Client: The target is plastocyanin from Pyrinomonas: MNFKLSLASLMLMVSMTAAAMPVQKAPRKKRRTLVANVAMTNFEFKPKELHVKAGTTVVWTDEEGTHQVTSDDGRSFSSPTLNPGQTFRHRFTKTGRYPYYCSFHGGKGGSGMSGVIIVER

The starting nanobody is: QVQLQESGGGLVQPGGSLRLSCAASGDFSSSITVGWYRQAPGHQRELVAVKIVDYPPEYTESVKGRFTISRDNARKMVYLQMNSLKPEDTAVYYCNAVRMVYRGGRPLPDHYWGQGTQVTVSS

A model of the two together, with the target as the first chain:
């Protein structure tokens, strides 16, 4: 296969690209991981209802008492036992409604110490 | 398995007292948490009192100093002593027990609930 590579054709391509190279003034840097916080205190999750975008990491922080984070479905997320100063993290990648509770102070279906994470696009 | 049945509810005047009882059957002694919850019409079920093994009893703020939870493992009983009752204490009261069950080495909470007993505090 004979590549007809004339020097004139190469020089034409090089001279046009070199002289007219645009510089993107606003490189779109990738955003850091989105983080949202829930406090655990006074037998409550604060906020009780949290709206986040898909890809957000939610951080539960135990501020007072002994707590635990368990999704109502029992499979989406579940923390170990947490004491004051400890945290639990979960990244939400799929849109949807994720009700959850503290297994010590609440139960499924919004009983007692409970909350919901609403994950949006 | 644990089965729970509440009793002792009724009609009481403000300032009065009631003692709720919760009779358990089955493997009650392995329950790590016992508790009382209440639900008024139009509201979600809320925590009233809880006793976690090896921790002091805990109470929601509105009942502190008025209510006392206790547990008797030998008799398989949970109690809620309610003093200085107020109209806002009117609700169905539910007994709760929590066991940790292991599936594939993973501890999962297993919750047991009674059917509830009505407490009505008339003003």
């Amino acid at each position: 296969m004979n590549f007809k590579l004339s020097l004139a054709s190469l020089m034409l391509m090089v001279s046009m690209t070199a002289a007219a190279m645009p510089v993107q003034k606003a490189p779109r840097k990738k955003r850091r991981t989105l983080v949202a916080n829930v406090a655990m205190t006074n037998f409550e999750f604060k906020p009780k209802e949290l709206h986040v975008k898909a890809g957000t990491t939610v951080v539960w922080t135990d501020e007072e008492g002994t707590h635990q984070v368990t999704s109502d479905d029992g499979r989406s997320f579940s923390s170990p036992t947490l004491n004051p100063g400890q945290t639990f993290r979960h990244r939400f990648t799929k849109t949807g409604r994720y009700p959850y509770y503290c297994s010590f102070h609440g139960g499924k279906g919004g009983s007692g110490m409970s909350g919901v994470i609403i994950v949006e696009r | 398995q644990v089965q729970l049945q509440e009793s002792g509810g009724g009609l009481v005047q403000p300032g009065g007292s009631l003692r709720l009882s919760c009779a358990a059957s089955g493997d009650f002694s392995s329950s790590i948490t016992v508790g009382w919850y209440r639900q008024a019409p139009g509201h979600q079920r809320e925590l009233v009192a809880v006793k976690i093994v090896d921790y002091p009893p805990e109470y929601t703020e509105s009942v502190k100093g008025r209510f006392t939870i206790s547990r008797d493992n030998a008799r398989k009983m949970v109690y809620l002593q309610m003093n200085s009752l107020k109209p806002e204490d009117t609700a169905v009261y539910y007994c709760n027990a929590v066991r940790m069950v292991y599936r594939g080495g993973r501890p999962l909470p297993d919750h047991y609930w009674g059917q509830g007993t009505q407490v009505t505090v008339s003003s």

Where does it sit?

Consultant: Mainly against target loops. Numbering each chain sequentially, binder framework residues Y37, R45 and L47 cover target F43, H105, G106, S111 and G112. In CDR2, I52 meets target F104, while E58 hydrogen-bonds to target H105. CDR3 reaches target Y101 and S103. Structures and outcomes alike are computed, not measured, with each effect judged by comparing scores of predicted interfaces.

Client: What does the mutation R106->V do in the binder's CDR3?

Consultant: It is superior by the score and becomes the running best. Arginine only grazes target G74 and S78, whereas valine rests against both, suggesting that a compact side chain fits better. The pose also shifts, bringing binder V50 onto target F43 and H105.

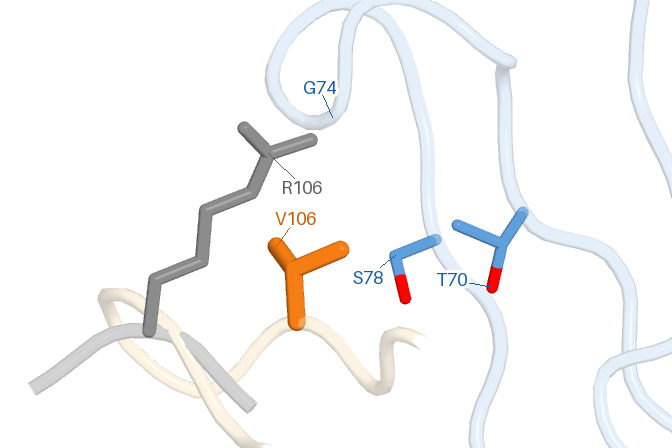
R106->V near target T70, G74 and S78, with the old side chain gray, the new orange and target residues blue. Throughout, dashed lines are the polar contacts of just the one model drawn; the description keeps to bonds found in a majority of the models.

Client: And Y55->W, in CDR2?

Consultant: By the model, it is less likely to bind than the running best. Tryptophan keeps tyrosine's contact with target T66 and adds F104, but the pose moves and binder V50 leaves target F43. The larger ring may disturb neighboring packing.

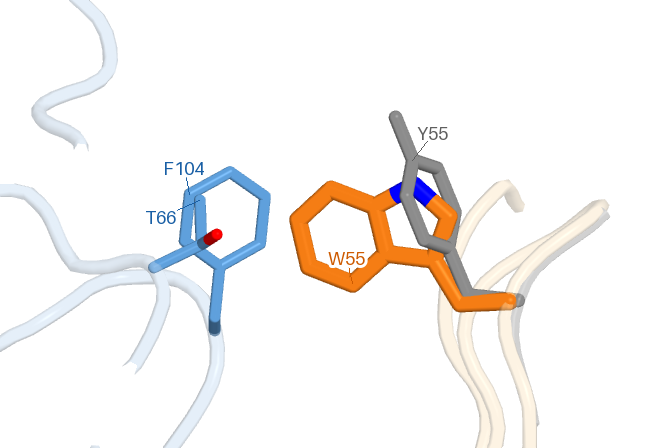
Y55->W beside target T66 and F104.

Client: What about Y55->V?

Consultant: That is inferior by the score. Tyrosine lies against target T66, while valine finds no steady partner, perhaps for lack of reach.

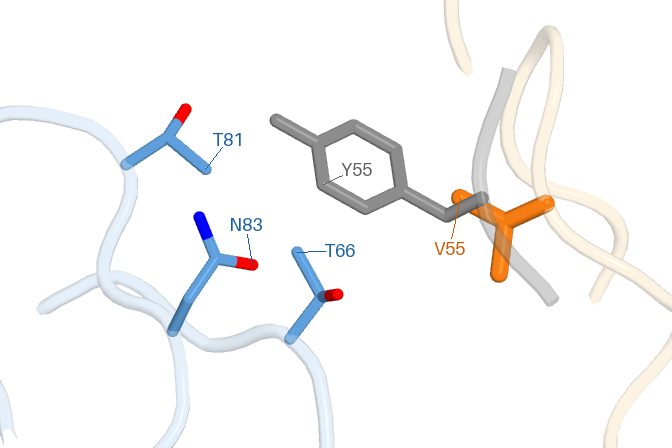
Y55->V with target T66, T81 and N83.

Client: How does T33->R fare in CDR1?

Consultant: The model makes it far less likely to bind. Threonine merely brushes target F104; arginine presses against it and hydrogen-bonds to its backbone. However, the pose shifts and binder E58 loses its bond to the target T66 backbone, possibly outweighing that gain.

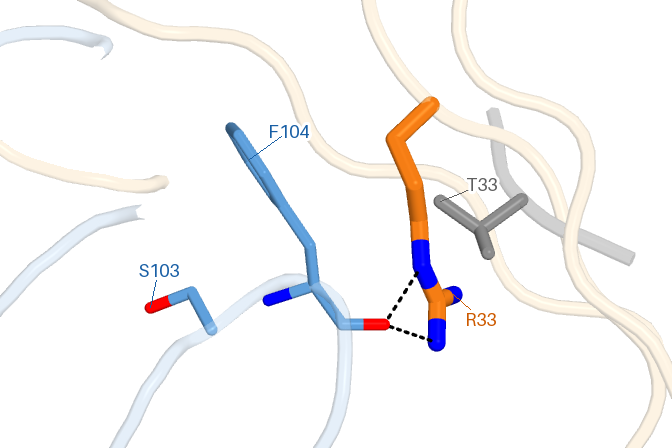
T33->R beside target S103 and F104.

Client: And L108->V, in CDR3?

Consultant: Far inferior by the score. Faint contacts with target Y101 and K108 give way to a faint one with G74. These hardly explain so large a drop, though the pose also changes.

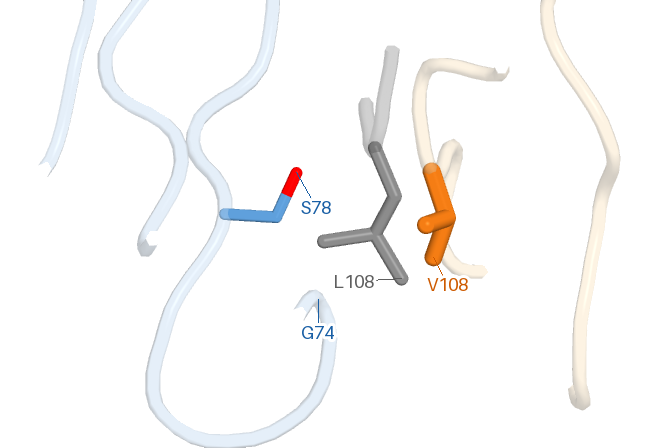
L108->V near target G74 and S78.

Client: What happens in the round with Y55->N?

Consultant: It scores about level, so tyrosine stays. Asparagine replaces packing against target T66 with a hydrogen bond, apparently a fair exchange beside threonine, which offers both a methyl and a hydroxyl.

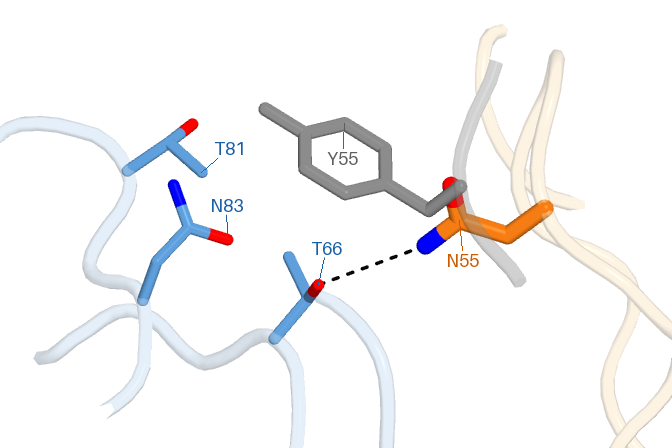
Y55->N with target T66, T81 and N83.

Client: And T33->A?

Consultant: Binding is much less likely, by the model. Both residues only skim target F104, so direct contacts explain little. Elsewhere, binder V50 and T60 lose touch with target F43, which may contribute.

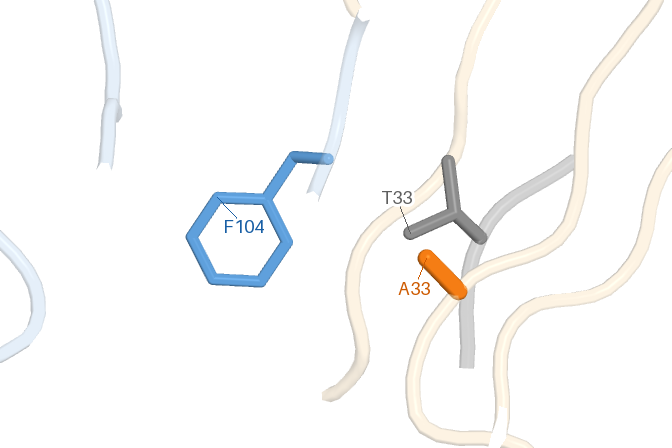
T33->A beside target F104.

Client: What does V106->I do?

Consultant: It is inferior by the score, and valine stays. Isoleucine fails to hold valine's contacts with target G74 and S78, suggesting a fit sensitive to even one extra carbon.

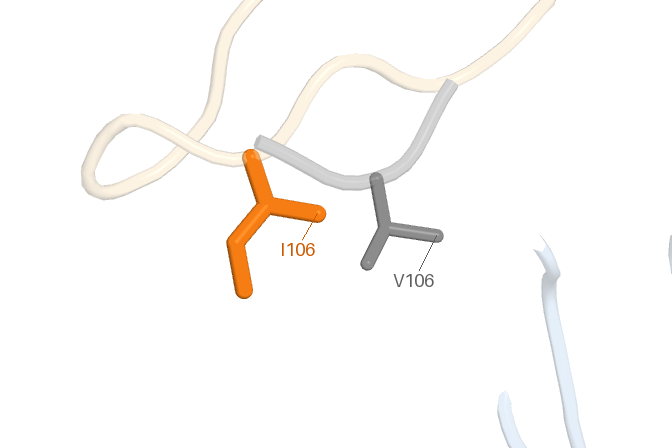
V106->I, with no target residue close enough to draw.

Client: How about E58->I, in CDR2?

Consultant: By the model, that is far less likely to bind. Glutamate lies against target F43 and G65 and hydrogen-bonds to H105 and the T66 backbone. Isoleucine's side chain cannot form such bonds, a plausible cause, but the variant cannot be placed reliably, so its contacts are unknown.

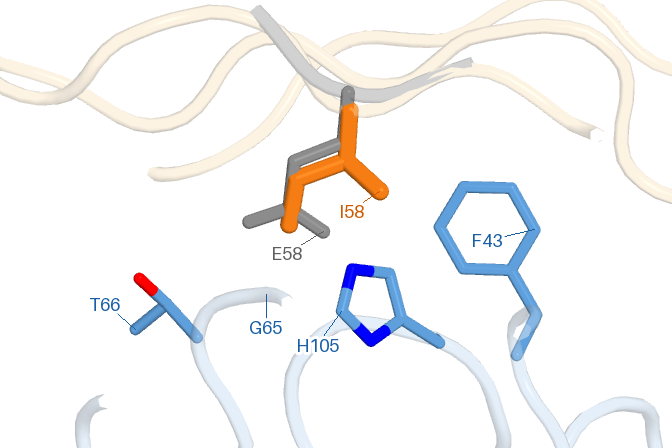
E58->I laid onto the earlier pose, with target F43, G65, T66 and H105.

Client: And the CDR3 mutation H111->Q?

Consultant: Far superior by the score, it joins V106 in the running best. Histidine hydrogen-bonds to the backbone of target G106; glutamine bonds to the backbones of both S103 and G106. Its flexible amide, both donor and acceptor, seems suited to bridging this loop. The pose shifts too, settling binder Y37 against target H105.

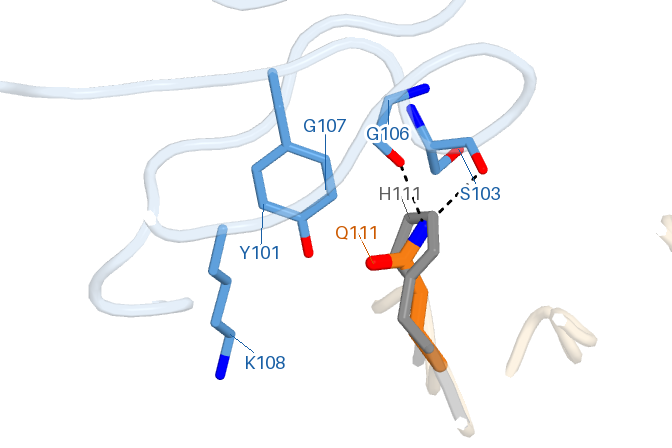
H111->Q among target Y101, S103, G106, G107 and K108.

Client: What about I52->M, in CDR2?

Consultant: The score is essentially unchanged, so isoleucine remains. Methionine keeps the contact with target F104 and adds T66, but binder I32 leaves F104, perhaps cancelling the benefit.

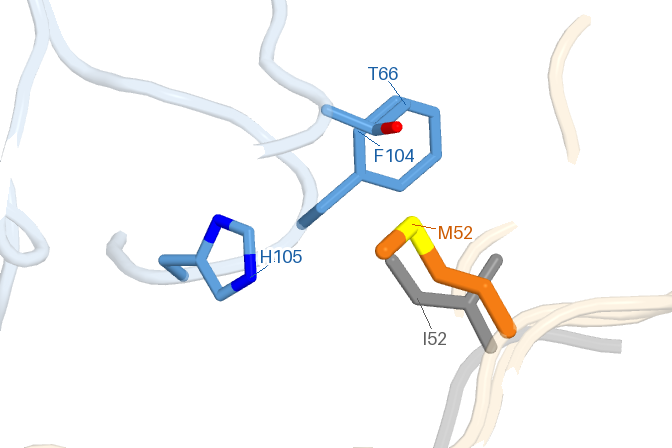
I52->M with target T66, F104 and H105.

Client: And T33->I?

Consultant: About as likely to bind, by the model, and not carried forward. Threonine now sits against target F104, as does isoleucine. Both branch at the beta carbon, which might explain why this swap is tolerated, although arginine and alanine are judged on an earlier design.

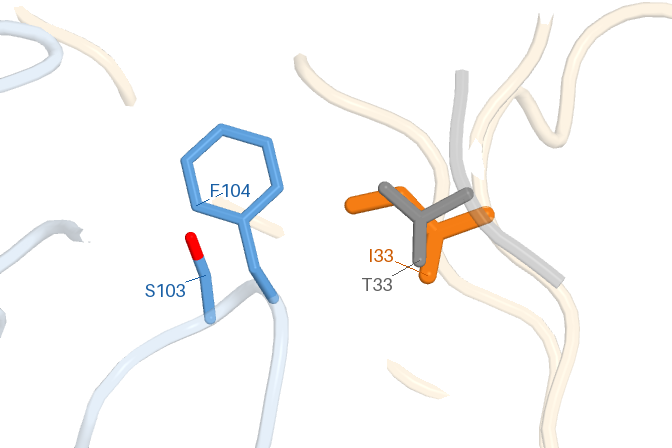
T33->I beside target S103 and F104.

Client: How does Y55->R compare?

Consultant: It roughly ties with the running best, which keeps tyrosine. Arginine preserves the packing against target T66 and adds a hydrogen bond to it, without evident benefit.

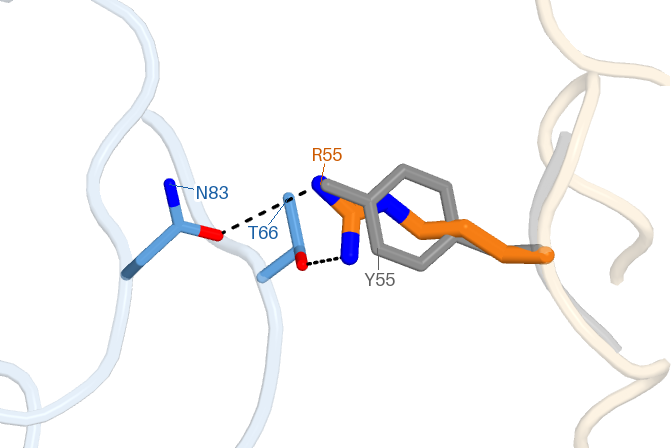
Y55->R near target T66 and N83.

Client: And V98->L, in CDR3?

Consultant: The model finds it more likely to bind, making it the running best. Valine scarcely reaches target S103, while leucine nestles against S103 and F104. Its longer nonpolar side chain probably covers this patch better, even though binder I32 and T33 lose contact with F104.

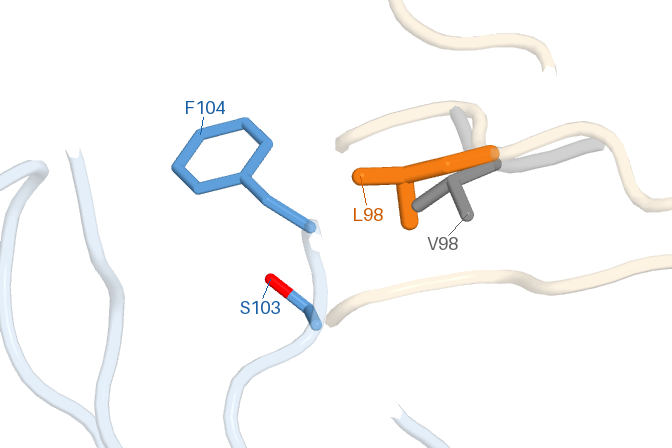
V98->L beside target S103 and F104.

Client: What does Y59->R do in CDR2?

Consultant: The score hardly moves, and tyrosine is retained. Either residue only grazes target F43, so little seems to depend on this swap.

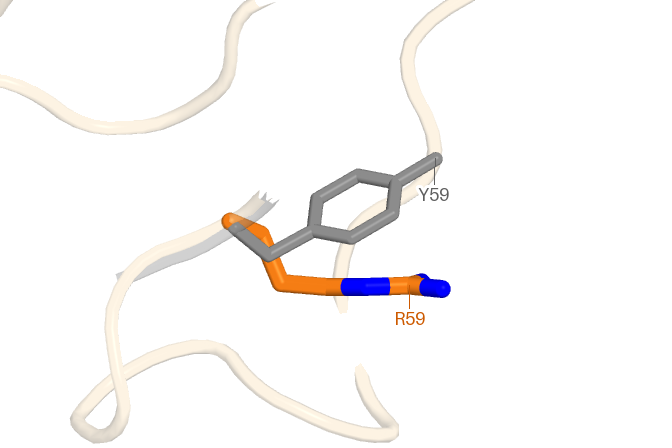
Y59->R, with no target residue close enough to draw.

Client: Which design is best overall?

Consultant: R106->V + H111->Q + V98->L, far superior to the start by the score, with a confidently predicted interface: QVQLQESGGGLVQPGGSLRLSCAASGDFSSSITVGWYRQAPGHQRELVAVKIVDYPPEYTESVKGRFTISRDNARKMVYLQMNSLKPEDTAVYYCNALRMVYRGGVPLPDQYWGQGTQVTVSS

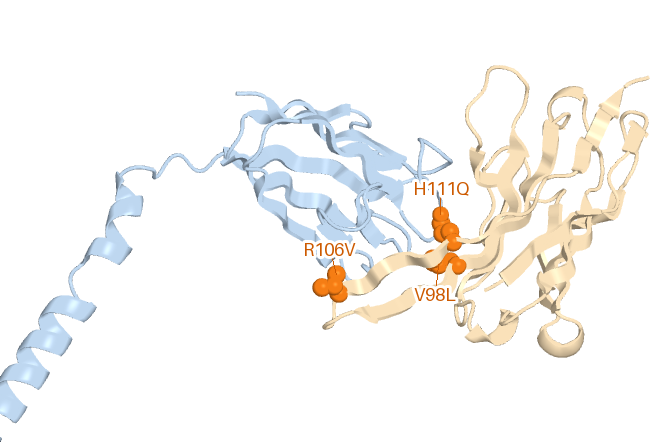
The final complex, target pale blue and binder pale orange, with mutated side chains as orange spheres.

Client: So what does this target want from a binder?

Consultant: The predictions favor nonpolar packing around target F43, F104 and H105, supplied by binder L47, V50, I52 and L98, alongside well-placed hydrogen bonds: binder E58 to target H105, and binder Y37 and Q111 to that loop's backbone. Binder R45, P107 and P109 extend the interface.

They also favor compact valine at binder position 106, although its packing is not evident in the final complex, leucine at 108, and threonine or isoleucine at 33. Position 55 accepts tyrosine, asparagine or arginine, each engaging target T66. They disfavor isoleucine at 58 or 106, valine at 55 or 108, tryptophan at 55, and alanine or arginine at 33. An added contact alone does not ensure better predicted binding.